The chemical problem at this site is how to cover a β-sheet face that mixes aromatic and aliphatic side chains with small polar ones and is bordered by charged residues. A binder has to bury the greasy parts without leaving polar groups stranded. The target is a YopX protein domain-containing protein from Bacteroidota, and the starting design is a 67-residue minibinder.

Target sequence: MKTQSVWMSYDLGIKGDYPGLYKWLDTNEAKECGNSVTYFKYKFSSDVMTELINDLQENIEFKNGDRVYAIFKHKNNDGKISTVGKFIIGNRKASPWEGYAPIDEDILDQ

Starting binder sequence: DNEFEQLARLAILVNQYMSLMPELAKKNGGKDEEKDEKAFAKAWKEFDKTGDLKKFEKLIEILAAQQ

A model of the two together, with the target as the first chain:
């Protein structure tokens, strides 16, 4: 079992699953570092990114436009340490208010 | 110790960056998207080499001034 220090920045919309997120953060003993920024030590078996993404998606109900960005130090094959950052949920252009309007989109343009 | 604070600060700057991107995407129909991505990557690389966040802070200032 390996451990990775992760700094995680999240940007959920107003309809985001904050209860699921906060429960996950508490379970993982996360520390608050700023508004919507947290730090935790994540335990993993083989690939930290795959396991973290699956873990979050299994425990948090993400909506369209939700974004989570993870930052960590990575030691490459040469022994050099670099700072890695990646959108692990959503993407750079997603908006937390995407899908905020309570109109049934399935009804429109079916 | 100092690394913890630097990475926490980086994460905060990334959060600010995320807040600005929806407004910028609207503004020029995303025309400047490639420039903004290159500036982000350049600021990231500078931080990774030197621990200096000045390019990131400058990037946020520039993007905020556009909106």
């Amino acid at each position: 079992m390996k451990t990775q220090s992760v700094w995680m920045s999240y940007d959920l919309g107003i309809k985001g699953d904050y209860p699921g997120l906060y429960k996950w953060l508490d379970t993982n003993e996360a520390k608050e570092c700023g508004n919507s920024v947290t730090y935790f030590k994540y335990k993993f078996s083989s690939d930290v990114m795959t396991e973290l993404i699956n873990d979050l998606q299994e425990n948090i109900e993400f909506k369209n436009g939700d974004r989570v960005y993870a930052i960590f130090k990575h030691k490459n094959n040469d022994g050099k340490i670099s700072t890695v950052g990646k959108f692990i949920i959503g993407n750079r252009k997603a908006s937390p208010w995407e899908g905020y309007a309570p109109i049934d989109e399935d009804i429109l343009d079916q | 110790d100092n690394e913890f604070e630097q990475l926490a600060r980086l994460a905060i700057l990334v959060n600010q960056y995320m807040s600005l991107m929806p407004e910028l995407a609207k503004k020029n129909g995303g025309k400047d998207e490639e420039k903004d991505e290159k500036a982000f990557a350049k600021a990231w690389k500078e931080f990774d080499k030197t621990g200096d966040l000045k390019k990131f802070e400058k990037l946020i200032e520039i993007l905020a001034a556009q909106q």

Every structure and effect described here comes from prediction, with no binding experiment behind it.

At the start, the binder's first helix lies across target Trp7, Val37, Tyr69, Ile71 and Phe87. Its second helix sets Trp44 against target Tyr69, Ile71 and the strand from Thr83 to Gly85, while binder Asp48 hydrogen bonds to that threonine. Each design is made from, and compared with, the best one so far, which I call the reference.

Pro22Ile + Glu23Phe + Phe40Leu is strongly disfavored by the calculation. The model cannot place this binder reliably, so there are no new contacts to read. In the reference, binder Pro22 only grazes the target, Glu23 has no steady partner, and Phe40 rests against target Arg92. Losing that aromatic face may matter, but so may the two added hydrophobic groups.

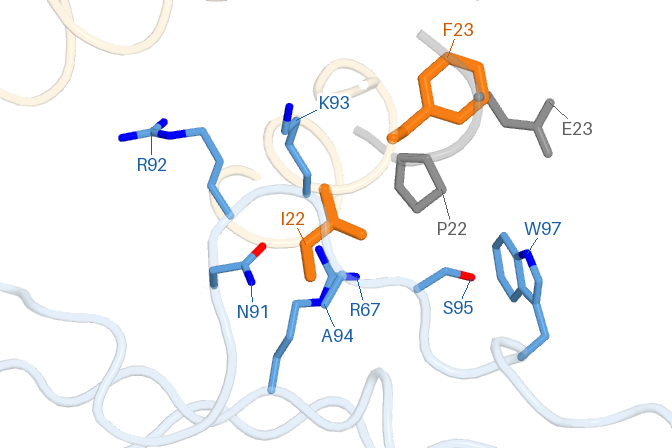
Pro22Ile and Glu23Phe overlaid on the reference pose near target Arg67, Lys93 and Ala94, with old side chains gray, new ones orange and target residues blue. In every panel, a dashed line is a polar contact in that particular model; the text counts only contacts that most of the models share.

With Glu33Asp + Phe40Gln, the modelled interface deteriorates sharply, and no dependable pose emerges. Binder Glu33 forms a salt bridge with target Lys93 in the reference, and aspartate keeps the charge with less reach. Glutamine replaces the ring beside target Arg92 with a flexible amide. Either could be responsible.

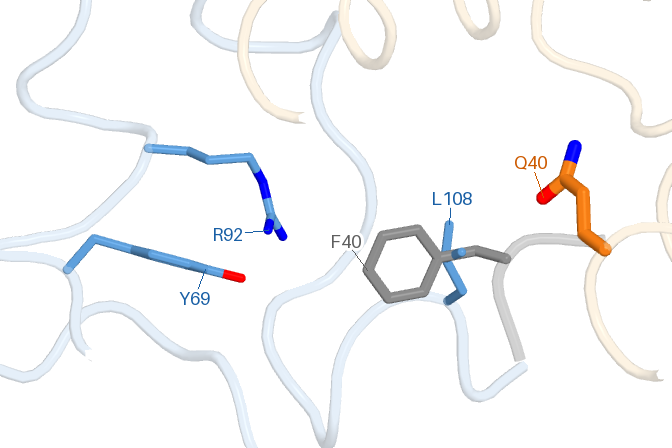
Phe40Gln with target Tyr69, Arg92 and Leu108.

The predicted effect of Leu10Ile + Phe40Ile is strongly negative, again without a settled binding mode. Both mutations keep the hydrophobic character of binder residues that touch the target, at Ile71 and Arg92 respectively. Isoleucine branches next to the backbone, however, so shape or helix stability may be the issue.

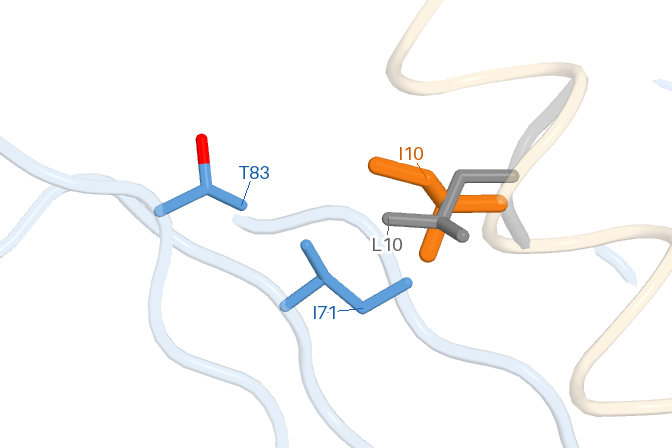
Leu10Ile beside target Ile71 and Thr83.

Phe4Tyr + Ala11Trp + Ser19Arg makes the modelled interaction much weaker, leaving the pose uncertain. In the reference, binder Phe4 lies against target Trp7 and Tyr39, while Ala11 faces target Trp7, Ser9, Val37 and Ile71, where an indole probably lacks room. The new arginine would also bring positive charge near target Arg67.

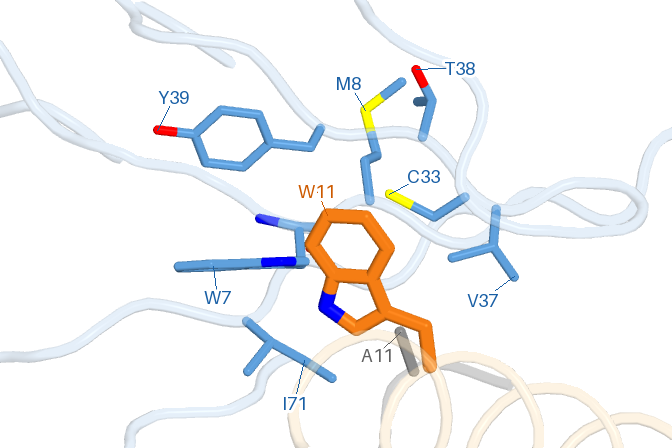
Ala11Trp overlaid on the reference pose among target Trp7, Val37 and Ile71.

For Phe4Pro + Leu7Val, the modelled interface deteriorates. Binder Pro4 makes a backbone hydrogen bond to target Trp7, but the former ring's packing on Trp7 and Tyr39 is gone. Binder Val7 still touches target Trp7 and exchanges Lys73 for Ile71. Contacts with target Asp11, Arg92 and Lys93 disappear too, and gains at Asn35 and Val37 apparently do not compensate.

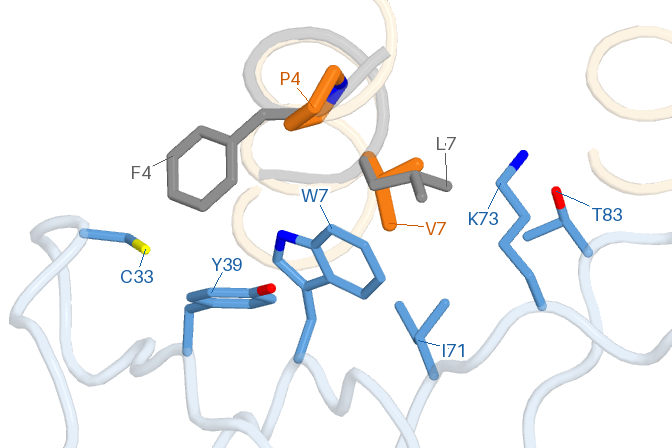
Phe4Pro and Leu7Val with target Trp7, Tyr39, Ile71 and Lys73.

The calculation heavily disfavors Tyr17Gln + Met18Asp and finds no trustworthy placement. In the reference, binder Tyr17 leans on target Arg92, and Met18 reaches target Ser9, Asp11, Arg67 and Phe87. A short carboxylate plausibly covers that patch poorly and could repel target Asp11.

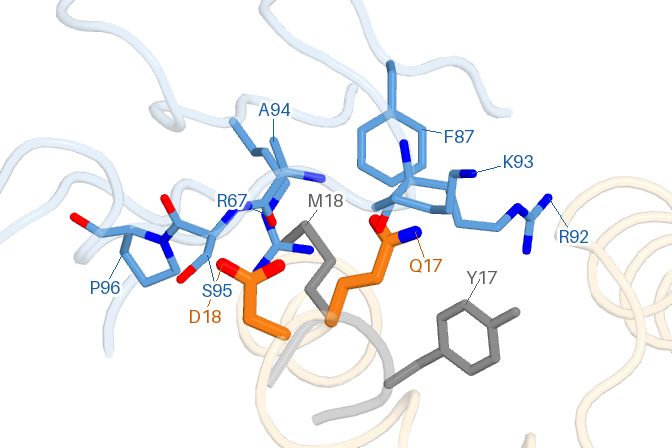
Tyr17Gln and Met18Asp overlaid on the reference pose near target Arg67, Phe87 and Arg92.

Glu3Ala + Asp48Asn has a large negative predicted effect, and the docking becomes unreliable. Two acidic binder groups go at once: Glu3, which pairs with target Lys73, and Asp48, which hydrogen bonds to both the backbone and side chain of target Thr83. Their separate costs cannot be read here.

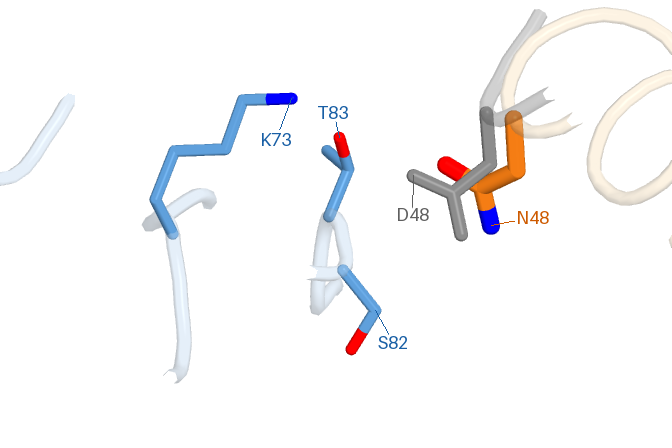
Asp48Asn overlaid on the reference pose beside target Lys73, Ser82 and Thr83.

With Ala8Thr + Glu37Lys, the modelled interface improves, and this design becomes the reference. Binder Thr8 keeps alanine's contact with target Cys33 and adds a hydrogen bond to target Trp7, a plausible source of the gain. Binder Lys37 lies against target Arg92 as the glutamate did, despite the reversed charge. Meanwhile binder Glu33 stops packing against target Lys93, and binder Phe40 leaves target Arg92.

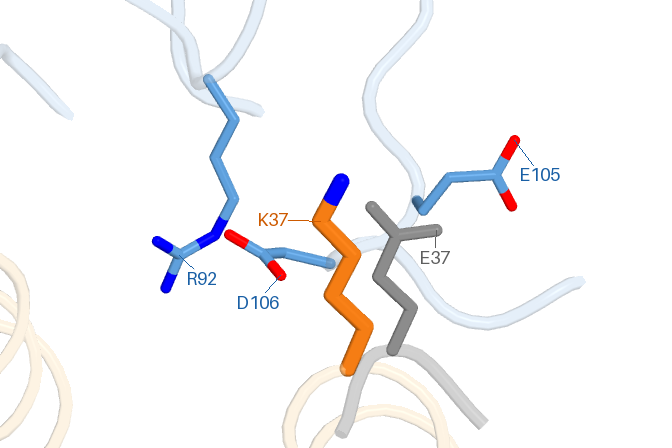
Glu37Lys with target Arg92, Glu105 and Asp106.

The modelled interaction gets far weaker with Leu10His + Ala41Leu, and no clear pose remains. Histidine puts a polar ring where binder Leu10 meets the hydrophobic target Ile71. Binder Ala41 only brushes target Leu108, and the contacts do not reveal what enlarging it does.

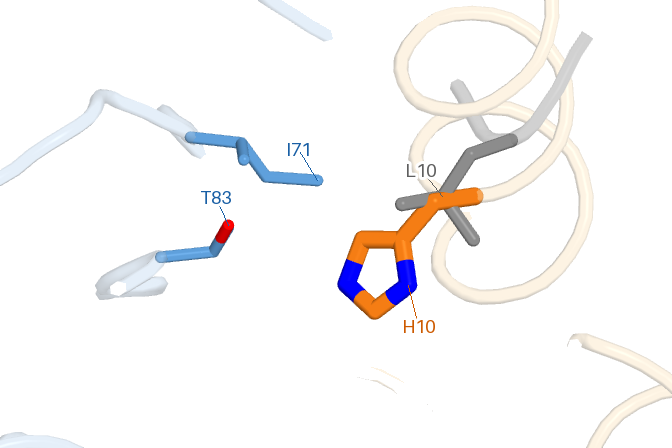
Leu10His beside target Ile71 and Thr83.

Ala11Gln + Ala41Val is also strongly disfavored by the calculation, with no credible placement. In the reference, binder Ala11 sits close enough for a backbone hydrogen bond to target Ser9. Both designs that enlarge it fare badly, which suggests tight space, though neither changes it alone.

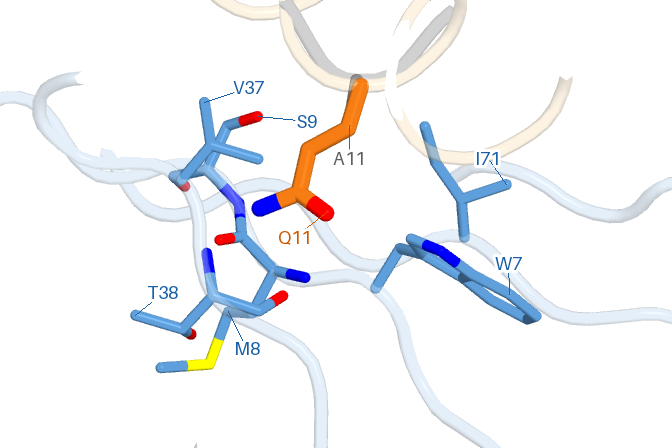
Ala11Gln overlaid on the reference pose near target Trp7, Ser9, Val37 and Ile71.

Phe4Val + Asn15Lys leaves the modelled interface about as good as before, so the reference stays. Binder Val4 still touches target Trp7 and Tyr39. Binder Lys15 preserves asparagine's contact with target Val37 and its hydrogen bond to the Tyr10 backbone, adding another to the Asn35 backbone. The pose shifts, and the gains and losses along the first helix seem to cancel.

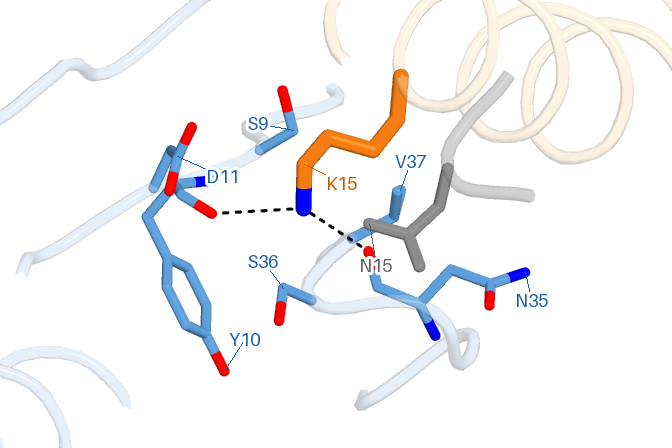
Asn15Lys with target Tyr10, Asn35 and Val37.

The predicted effect of Leu7Met + Met18His is strongly positive, and both mutations are carried forward. Binder Met7 keeps leucine's contacts with target Trp7 and Lys73 and extends to Phe72 and Thr83, as its longer, flexible chain might allow. Binder His18 gives up methionine's contacts with target Ser9, Tyr10 and Asp11, lying instead against Tyr69 and Phe87 with a backbone hydrogen bond to Arg67.

The binder also shifts, bringing its Ala11 onto target Trp7 and its Val14 onto target Ile71, while hydrogen bonds to target Ser9 and Tyr10 are lost. Better overall packing is a reasonable explanation, but neither mutation can take sole credit.

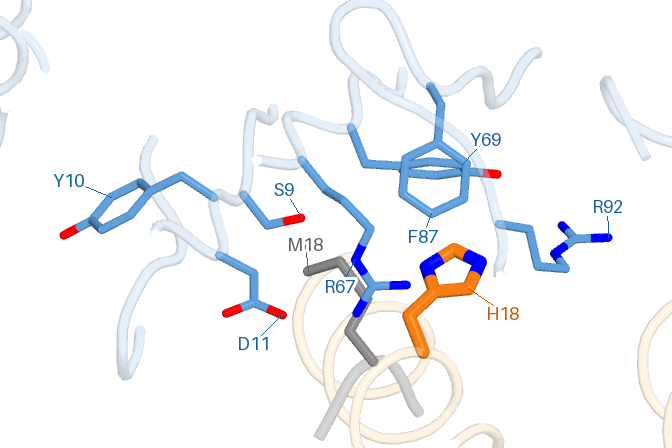
Met18His with target Arg67, Tyr69 and Phe87.

His18Pro + Lys37Glu makes the modelled interface deteriorate severely, and the pose moves. Binder Pro18 touches target Arg67 but loses histidine's backbone hydrogen bond to it and the packing on Tyr69 and Phe87. Proline can also distort a helix. Binder position 37 has no steady contact before or after, so I suspect the proline.

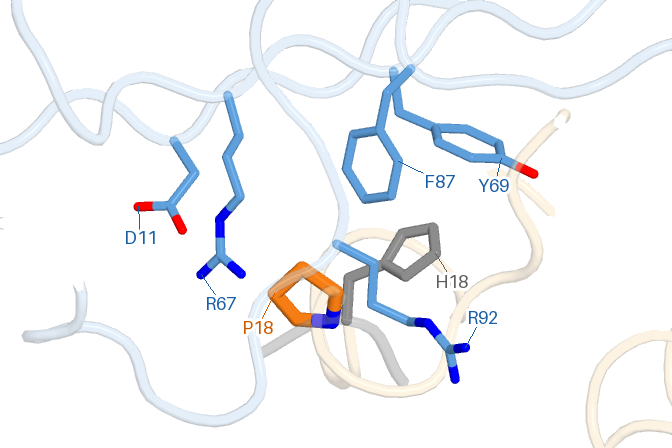
His18Pro with target Arg67, Tyr69 and Phe87.

With Phe4Tyr + Phe40Gln, the modelled interaction gets weaker. Binder Tyr4 retains phenylalanine's contacts with target Trp7 and Tyr39. Binder Phe40 now packs against target Leu108 in the reference, and glutamine makes no lasting contact there. That is the more visible loss, although the tyrosine is not cleared.

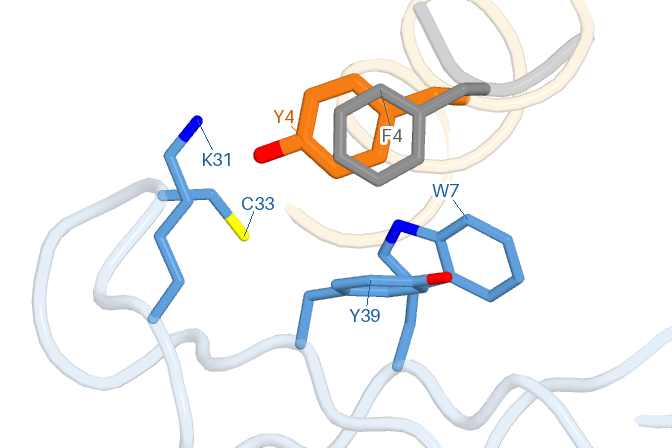
Phe4Tyr with target Trp7 and Tyr39.

Phe4Arg + Ala41Glu is essentially neutral in the calculation and is not kept. Binder Arg4 maintains the packing on target Trp7 and Tyr39 and hydrogen bonds to the latter, but approaches the positive target Lys41. Binder Glu41 gains a hydrogen bond to target Gln110, where alanine had no partner. Charge repulsion or desolvation may offset these new bonds.

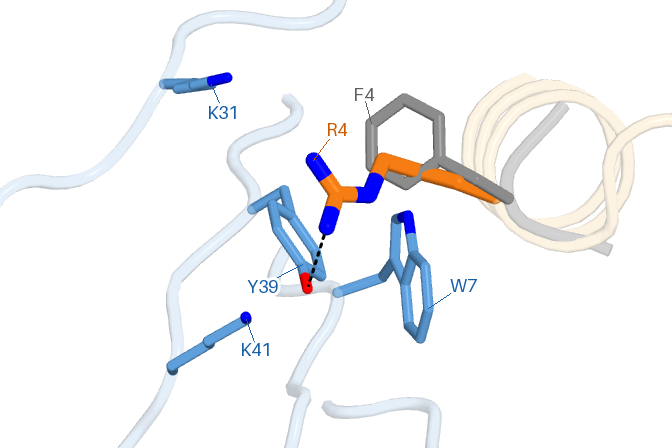
Phe4Arg with target Trp7, Tyr39 and Lys41.

The modelled interface deteriorates greatly with Phe40Gln + Asp48Asn. Binder Gln40 loses the ring's contact with target Leu108 and only skims Arg92. Binder Asn48 keeps aspartate's hydrogen bond to the backbone of target Thr83 but loses the one to its side chain, and binder Trp44 loses its bond to that backbone. The drop exceeds that of Phe4Tyr + Phe40Gln, suggesting that the carboxylate helps organize this region.

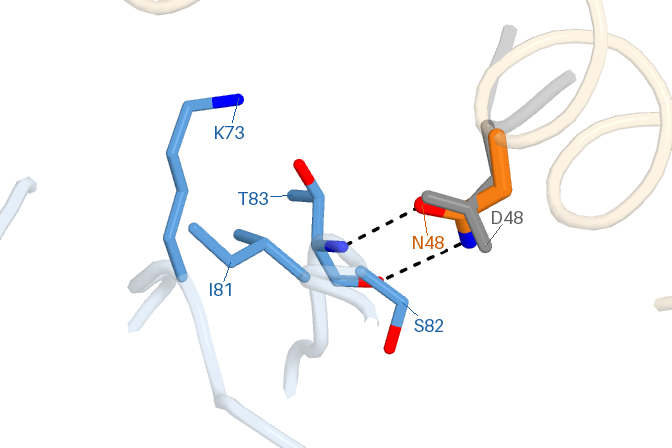
Asp48Asn with target Ser82 and Thr83.

Asn15His + Ser19Leu + Pro22Asp is favored by the calculation and becomes the reference. Binder His15 keeps asparagine's packing on target Ser9 and Val37 and adds Ser36, while dropping a hydrogen bond to the Asn35 backbone. Binder Leu19, like the serine, hardly touches the target. Binder Asp22, replacing a proline with little contact, forms a salt bridge with target Arg67, though it sits near target Asp11. The new packing and ion pair may outweigh both that repulsion and the loss of binder His18's backbone bond to target Arg67.

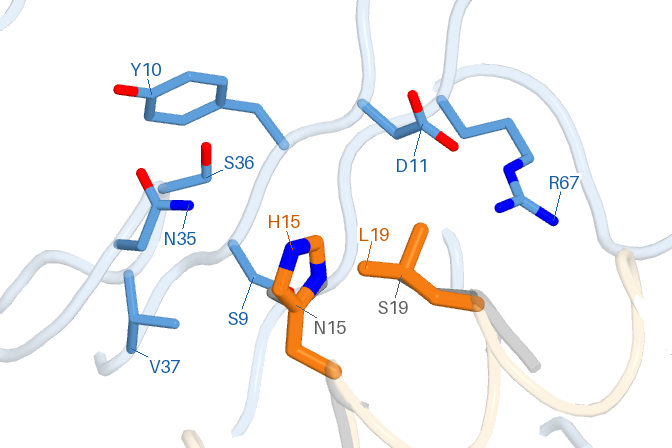
Asn15His and Ser19Leu with target Ser9, Asp11, Ser36 and Val37.

Lys26Arg + Lys49Arg has no appreciable predicted effect, and the reference stands. Both binder positions keep their charge, and neither engages the target steadily before or after.

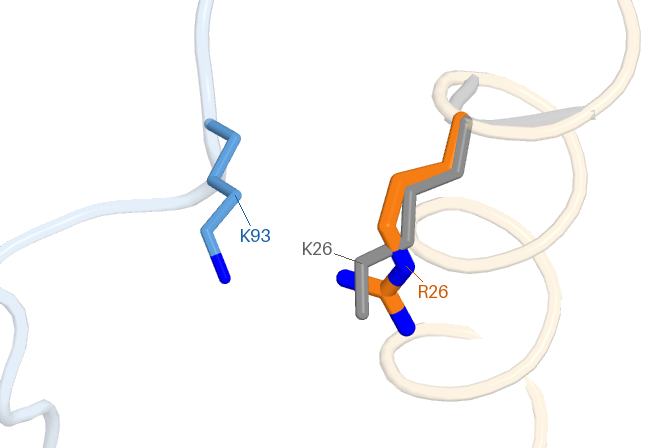
Lys26Arg near target Lys93.

The best design overall therefore carries Leu7Met + Ala8Thr + Asn15His + Met18His + Ser19Leu + Pro22Asp + Glu37Lys. Its interface is confidently modelled, and the calculation favors it far above the start.

Final binder sequence: DNEFEQMTRLAILVHQYHLLMDELAKKNGGKDEEKDKKAFAKAWKEFDKTGDLKKFEKLIEILAAQQ

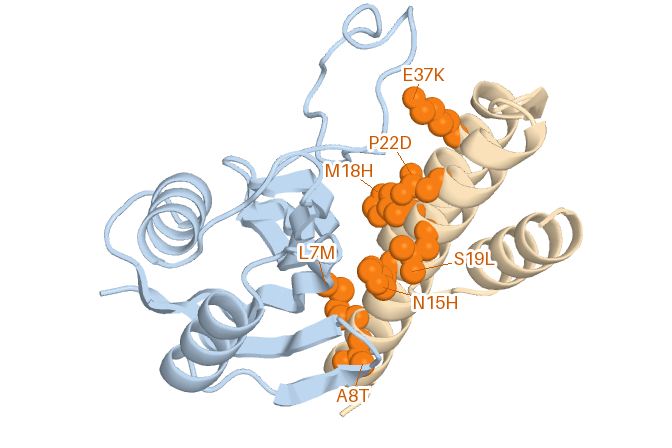
The final complex, with the target pale blue, the binder pale orange and side chains that differ from the start as orange spheres.

Since the mutations always come in groups, preferences at single positions are inferences. On the binder's first helix, the predictions favor a long, flexible hydrophobic residue at 7, reaching target Trp7, Phe72, Lys73 and Thr83, and a small hydroxyl-bearing one at 8, bonding to Trp7. They favor Leu10 and Val14 over target Ile71, with a small Ala11 between them. Histidines suit position 15, against target Ser9, Ser36 and Val37, and position 18, against target Tyr69 and Phe87, with an acid at 22 to meet target Arg67. Position 4 is more permissive, accommodating valine or arginine in neutral designs.

On the second helix, the predictions favor Phe40 against target Leu108 and the Asp48 carboxylate at target Thr83. Binder Trp44 covers target Ile71, Thr83 to Gly85 and Leu108, but its replacement is untested. The changes to avoid, as far as the calculation shows, are added bulk at binder position 11, isoleucine or histidine at 10, aspartate or proline at 18, loss of the ring at 40, and asparagine at 48.